A tryptophan set in a loop is the most distinctive residue of this site on a bacterial HEAT repeat domain-containing protein. The binder is a helical minibinder of 94 residues. Every binding outcome here is a label derived from predicted structures, and neither structures nor outcomes are measured.

Target sequence: MAARLDWQRLCAVLEDLARRDWLHVDAMVAAYRAVVATVHPALLEERLERSSDPRLRRLALEALKRAVRPKEGWSTELRAKLTAYRSDPSPLVAGAAAYVFLPEG

Starting binder sequence: SLDEEVFRVLARILLGFSAVFARRLVKRFGTGPEGREAILEEIRRLIRPIGLNIVRTLKADEDDLSEEEKEEKYERILDRAIEIVVAEMRRRLQ

A model of the two together, with the target as the first chain:
């Protein structure tokens, strides 16, 4: 088996960074974008979507956006998840979700 | 190799942090030549402890190295990543 970074360790890095409440969410999003190429977006979204930390849920929203394949678009399931993020109790998450553009359909 | 994957992920994460920090540091130090060097020095200072934690987390189940050997290895990976990041940030700030 090829030597590869474990995706759980990449998630652990993001979770550890989120415990540092002095880090701005933009830095957290930048850290996520650095690792997204090596992690399946749907698995990362699933792990983070129910976090008690709104910054991690904000990263889950980024992963949701990356799970949308250009050719396949927004499935019914992905749209339902976006609707849930738009109703998140945190303005950090709900505000970001409100800016996600949905093509009509 | 695993060490190269760790280095690449680390450098990407630290570059992302550095770009965010630079946007904030420009307000403090300005964009002149002395300001740019001050920004780069502050970025180096800010990302080092963050990067050390990241490399430790990525390598937590490392092989049979002693704790001292692990830390020396982590420091080498970190030093390499920081120099790449600082060089790229210097280029962006010009």
């Amino acid at each position: 088996m090829a030597a590869r970074l474990d995706w759980q360790r990449l998630c652990a890095v993001l979770e550890d960074l989120a415990r540092r409440d002095w880090l701005h969410v933009d830095a957290m999003v930048a850290a996520y974008r650095a690792v997204v190429a090596t992690v399946h977006p749907a698995l990362l979204e699933e792990r983070l979507e129910r976090s008690s930390d709104p910054r991690l849920r904000r990263l889950a929203l980024e992963a949701l956006k990356r799970a949308v394949r250009p050719k396949e678009g927004w499935s019914t399931e992905l749209r339902a998840k976006l609707t849930a993020y738009r109703s998140d109790p945190s303005p950090l998450v709900a505000g970001a979700a409100a800016y996600v553009f949905l093509p009509e359909g | 190799s695993l060490d190269e994957e760790v280095f690449r992920v680390l450098a990407r994460i630290l570059l992302g942090f550095s770009a965010v920090f630079a946007r904030r540091l420009v307000k403090r130090f300005g964009t002149g030549p002395e300001g740019r060097e001050a920004i780069l020095e502050e970025i180096r200072r800010l990302i080092r402890p963050i990067g050390l934690n990241i490399v430790r987390t990525l390598k937590a189940d490392e092989d049979d190295l002693s704790e001292e050997e692990k830390e020396e290895k982590y420091e080498r990976i970190l030093d390499r990543a920081i120099e790449i990041v600082v060089a790229e940030m210097r280029r962006r700030l010009q």

At the start, the binder's first helix runs from target L5 past V35 and A31 to H24. Its second helix touches target W22, the loop tryptophan, along with R20, V13 and R9. Each variant is built on the running best and compared with it, and changes always refer to the binder.

The binder bearing I50R is predicted to stick to the target better than the starting design. Both side chains lie against target W22 from the second helix, so the position itself gains no new partner. Elsewhere, binder V9 reaches target V35 and binder I54 reaches target L17, while a hydrogen bond to target H24 disappears. The benefit may come from this resettling. I50R is carried forward.

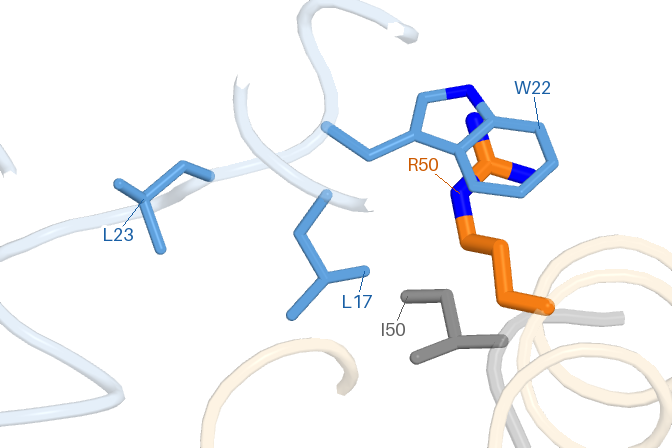
I50R near target L17, W22 and L23, with the old side chain in gray, the new one in orange and target residues in blue. Only one of the repeated predictions is pictured each time, with dashes for its possible hydrogen bonds; some don't hold up in repeat predictions, and the text doesn't count them.

The binder is changed by E5R+V9E+R50E. What follows for predicted binding is severe impairment, with no reliable pose. In the running best, binder E5 pairs with target R4, and binder V9 lies against target L5 and V35. Reversing the first charge and putting an acid among hydrophobic residues are both plausible costs, inseparable here from the loss of R50.

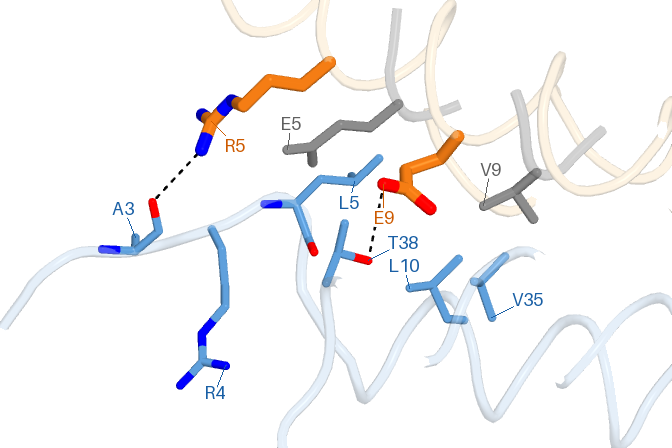
V9E and E5R with target R4, L5, V35 and T38.

The model suggests that V9K+I13F+F17E leaves affinity for the target far lower than before, and it cannot place the binder with confidence. The original residues cover target L5, V35, M28, L17 and H24. Two new charges and a bulkier ring may be too much for this mostly nonpolar surface.

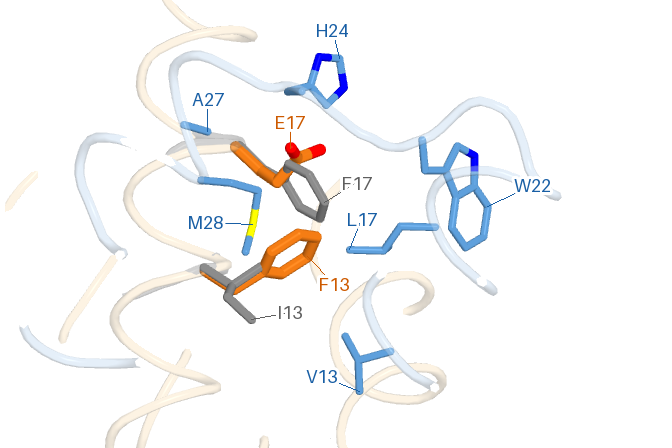
F17E and I13F, laid onto the earlier pose, with target L17, W22, H24 and M28.

The binder bearing F17N+N53S+T57E is predicted to hold the target far better than the running best. Where binder F17 rested on target L17 and H24, N17 lies against target W22 and hydrogen-bonds to its backbone and to H24. Binder E57 keeps the threonine's contacts with target A12 and V13 and adds a salt bridge to R9. Binder S53 makes no lasting contact, while L14 and F21 now meet target W22. The new polar pairings probably help, though their shares are unresolved. All three changes are kept.

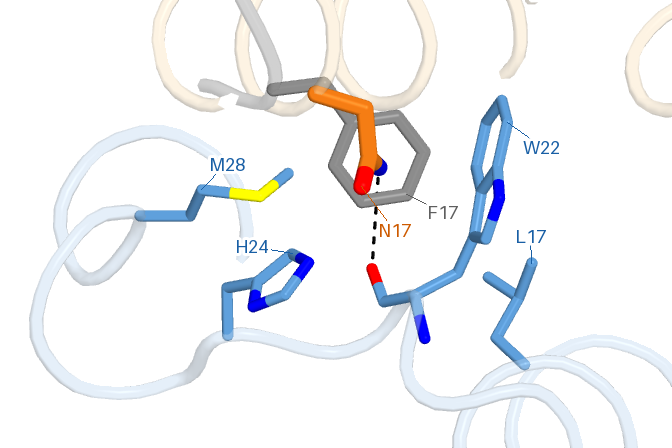
F17N with target L17, W22, H24 and M28.

The binder is changed by N17K. The computed consequence is impaired binding. Lysine still touches target W22, but it trades the hydrogen bonds to the W22 backbone and H24 for a bond to the backbone of target D21. The short amide appears to match this loop better than a long, charged chain does.

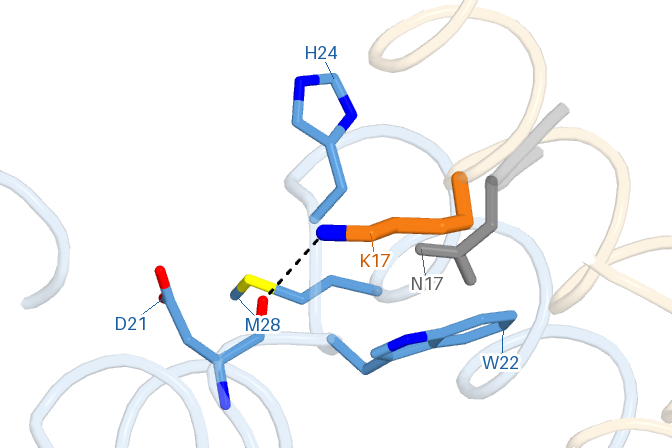
N17K with target D21, W22 and H24.

The model suggests that E5P+I13L+E57R leaves affinity much lower than before. Proline loses the hydrogen bond to the target L5 backbone, and binder L13 keeps target L17 but not W22. Binder R57 exchanges the salt bridge to target R9 for one to D16, which brings it near the like charges of target R19 and R20. A new salt bridge need not compensate for what is given up.

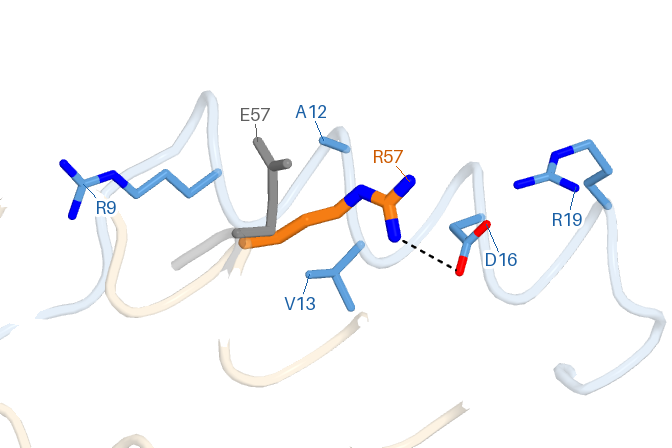
E57R with target R9, V13, D16 and R19.

The binder bearing L2E+N17F+R50I is expected to stick far worse than the running best, and no dependable complex emerges. An acid replaces the leucine beside target L5, phenylalanine cannot supply the amide's hydrogen bonds, and isoleucine replaces an arginine that by now spans target L17, R20 and W22. Any of these could contribute.

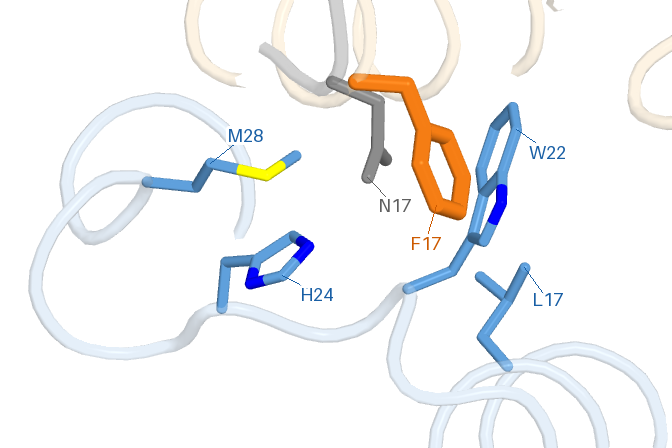
N17F, laid onto the earlier pose, with target L17, W22 and H24.

The binder is changed by L2F+K59M+E83D. What follows in the prediction is enhanced binding. Binder F2 lies on target L5 as the leucine did, while positions 59 and 83 have no stable target contact before or after. Binder R50 gains a salt bridge to target D16, V9 regains target L5, and E5 reaches target T38 but loses its bond to the L5 backbone. The larger ring may cover L5 better, but its effect is not isolated. This variant becomes the running best.

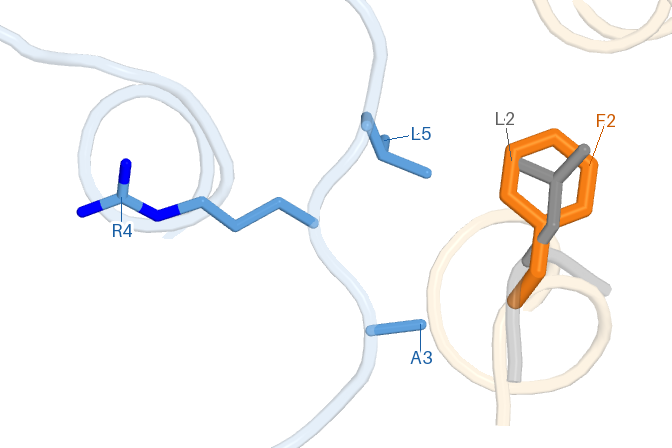
L2F with target A3, R4 and L5.

The model suggests that S1A+L58Y+D61K leaves affinity far below its previous level, with the pose uncertain. Binder S1 only grazes target A3, but L58 nestles among target L5, R9, L10 and V13, and D61 pairs with target R9. Tyrosine may crowd that space, and lysine would set a positive charge near the arginine.

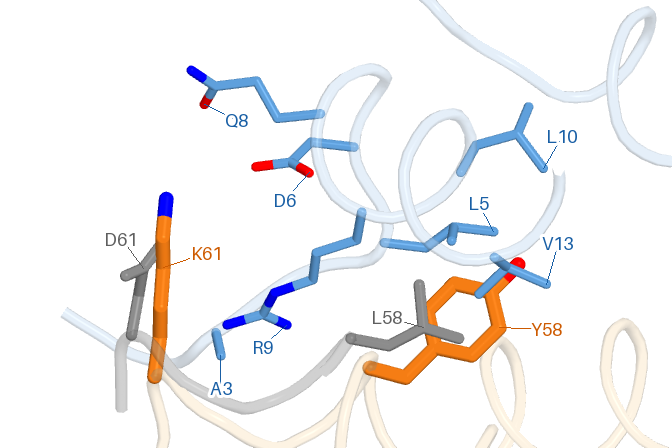
L58Y and D61K with target L5, D6, R9, L10 and V13.

The binder bearing I13H is predicted to bind far worse than the running best and has no convincing placement. Binder I13 rests against target L17, among hydrophobic neighbors. Since this change stands alone, it suggests that a polar ring is a poor substitute for an aliphatic side chain here.

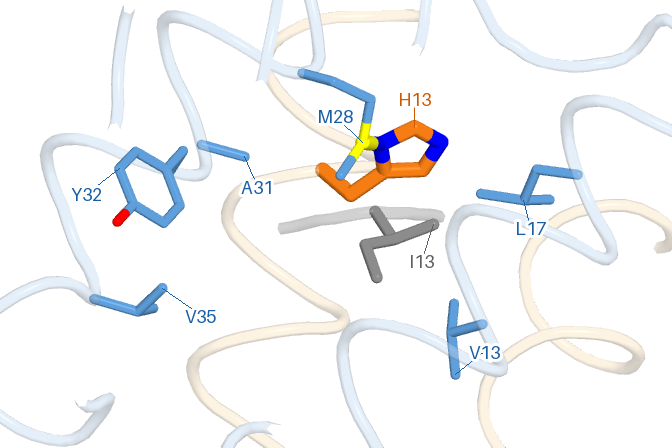
I13H with target V13, L17, M28 and V35.

The binder is changed by L46I. The prediction is essentially no net effect on binding. Leucine only brushes target W22 and isoleucine sits more closely against it, yet the added contact brings no evident benefit. The running best retains L46.

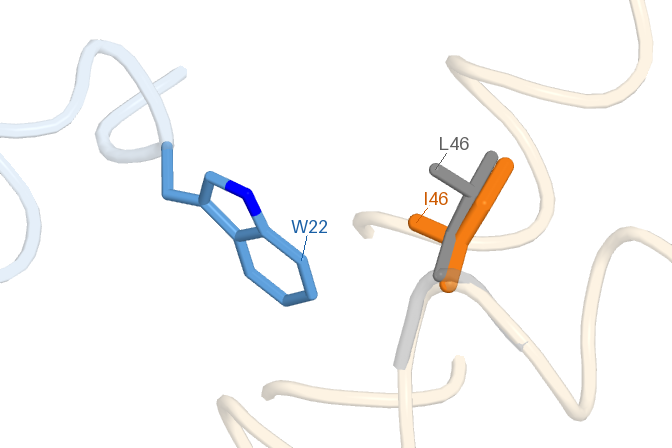
L46I with target W22.

The model suggests that L14Y+V20D+R50E leaves affinity sharply reduced, without a trustworthy pose. Binder L14 and V20 normally lie against target W22 and H24, respectively, and both become more polar. Glutamate at 50 would also face target D16 with a like charge in place of a salt bridge.

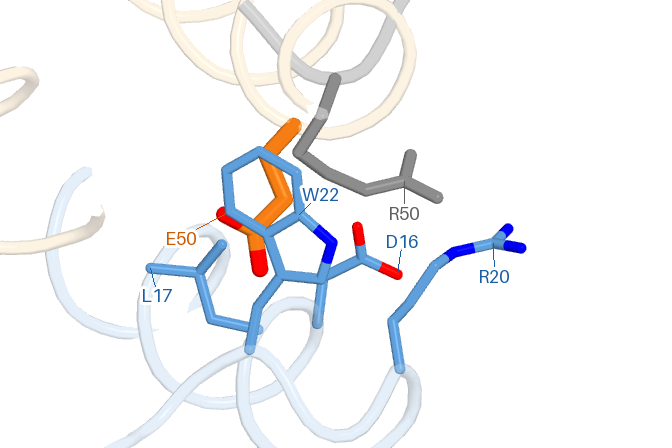
R50E, laid onto the earlier pose, with target D16, L17, R20 and W22.

The binder bearing N17E+F21M+R50I is modelled as sticking far worse than the running best. Binder E17 hydrogen-bonds to target H24 and Y32 but loses the W22 backbone. M21 still touches target W22, as does I50, which gives up target D16, L17 and R20. The new hydrogen bonds may not repay those losses or the cost of partly burying an acid.

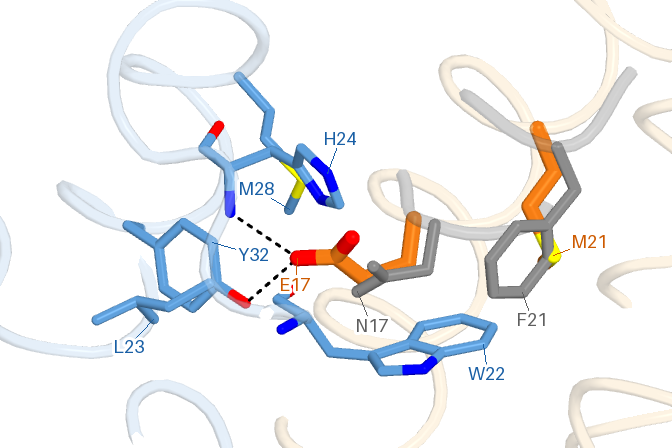
N17E and F21M with target W22, H24, M28 and Y32.

The binder is changed by N17M. What follows is a large loss of predicted binding. Methionine stays against target W22 but bonds to neither its backbone nor H24, and binder E5 and V9 withdraw from target T38. Together with N17K, this suggests that position 17 depends on the asparagine's particular hydrogen bonds, and that touching the tryptophan is insufficient.

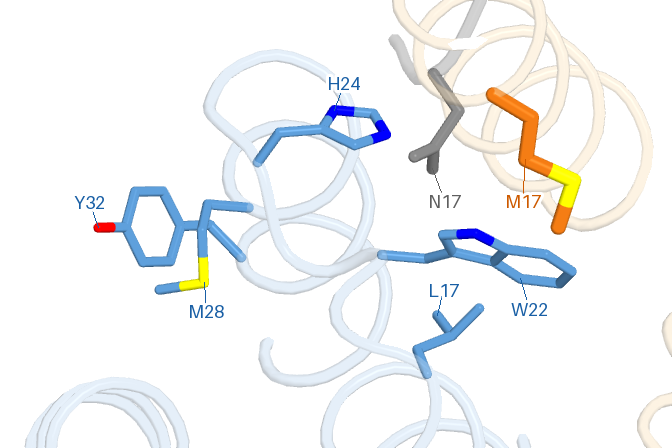
N17M with target L17, W22, H24 and M28.

The model suggests that F2W+I54V+L58Y leaves affinity far lower than before, and the binder's position is unresolved. The changes enlarge the ring at target L5, shorten the side chain on target V13 and again put tyrosine in the space L58 fills. Hydrophobic character alone may not preserve the fit.

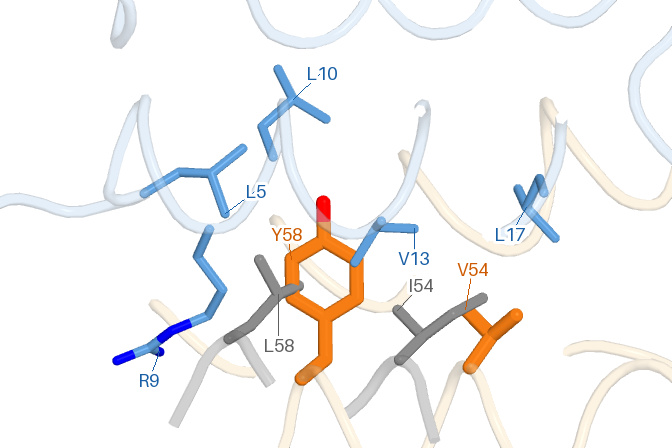
L58Y and I54V with target L5, R9, L10, V13 and L17.

The binder bearing N17F+R50I+E57I is predicted to grip the target far less well than the running best. Binder F17 leaves target W22 and H24 for L17, L23, A27 and A31. Binder I50 retains only target W22, and I57 stays on target A12 and V13. The salt bridges to target D16 and R9 are gone, and nonpolar contact seems unable to replace the lost polar pairings.

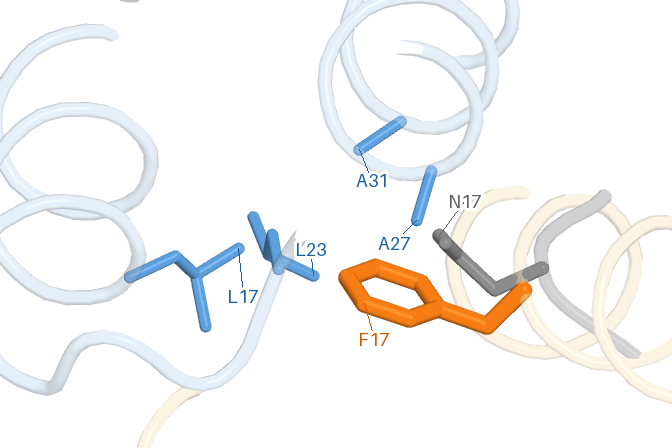
N17F, with the old binder laid onto the new pose, beside target L17, L23, A27 and A31.

The binder is changed by L58V. Predicted binding is severely impaired, and no secure pose remains. Valine is shorter than leucine and less suited to a helix, and probably cannot fill the space among target L5, R9, L10 and V13. Even this conservative change is costly on its own.

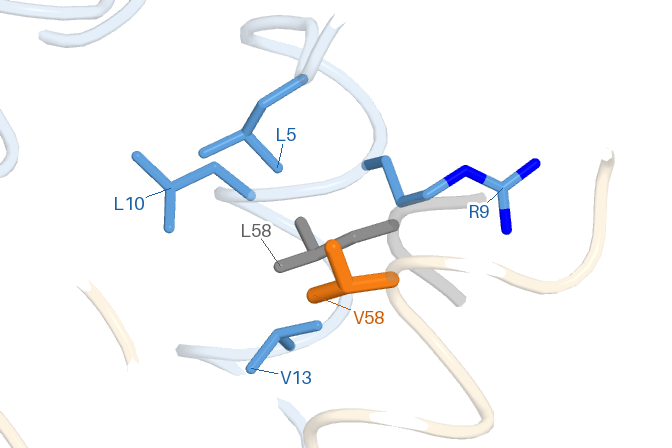
L58V with target L5, R9, L10 and V13.

The model suggests that E5H+N17S+I47F leaves affinity much lower than before. Binder H5 keeps target L5 and T38 and adds a hydrogen bond to T38, while F47 touches target W22 as the isoleucine did. Binder S17 retains the bond to the W22 backbone but not to H24, and binder I13 loses target L17. These losses may matter, though the contacts do not clearly explain so large a drop.

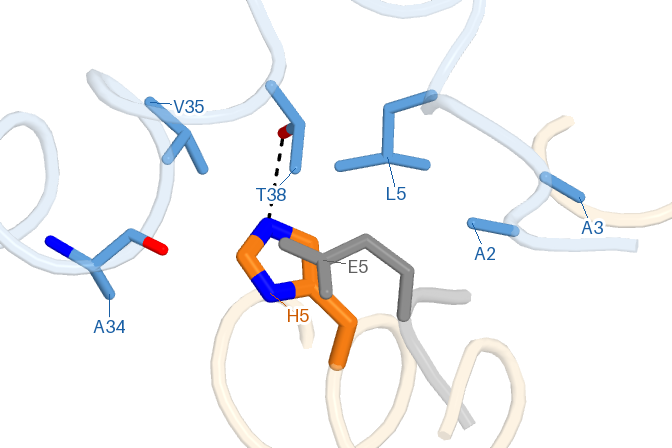
E5H with target L5, V35 and T38.

The binder bearing I47Y+R50A+L58E is expected to stick far worse than the running best, with no well-defined complex. Tyrosine adds bulk beside target W22, alanine removes the salt bridge to target D16, and glutamate brings a charge to target L5, L10 and V13. Each is a plausible liability.

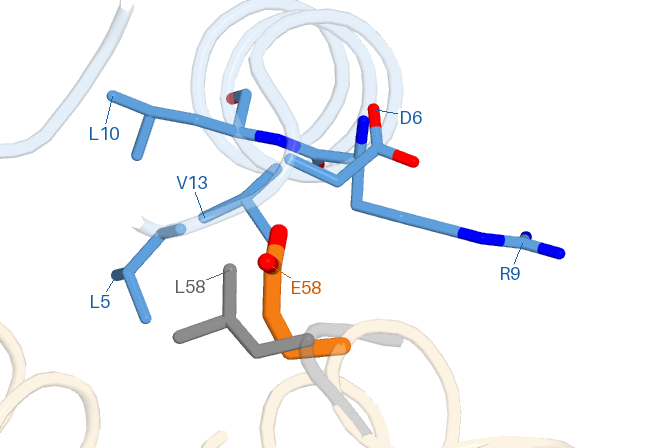
L58E, laid onto the earlier pose, with target L5, R9, L10 and V13.

The best design overall carries L2F+F17N+I50R+N53S+T57E+K59M+E83D. It is predicted to bind far better than the start, through a confidently modelled interface.

Final binder sequence: SFDEEVFRVLARILLGNSAVFARRLVKRFGTGPEGREAILEEIRRLIRPRGLSIVRELMADEDDLSEEEKEEKYERILDRAIDIVVAEMRRRLQ

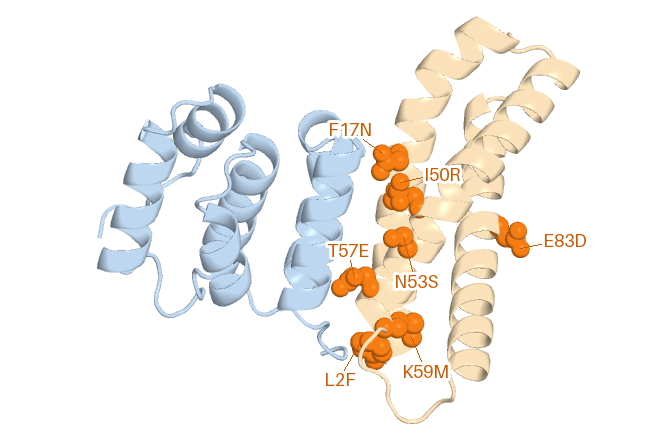
The final complex, with the target in pale blue, the binder in pale orange and side chains that differ from the start as orange spheres.

For this target, the predictions favor a closely fitted hydrophobic surface with specific polar partners around it. Single changes give the firmest support to asparagine at binder position 17, bonding to the target W22 backbone and H24; leucine at 58, among target L5, R9, L10 and V13; isoleucine at 13, against target L17; and arginine at 50, which lies along target W22 and in the final design pairs with D16.

With support only from combined changes, the predictions also favor acids at binder 57 and 61 facing target R9, phenylalanine at 2 on target L5, and nonpolar residues at 9 and 54 on target V35 and V13. Binder L14, F21 and I47 surround target W22. The changes to avoid are long or purely nonpolar replacements for binder N17, a polar ring at 13, a shorter side chain at 58 and, less certainly, added bulk at 58, charges on the hydrophobic face or charge reversals opposite target R9 and D16.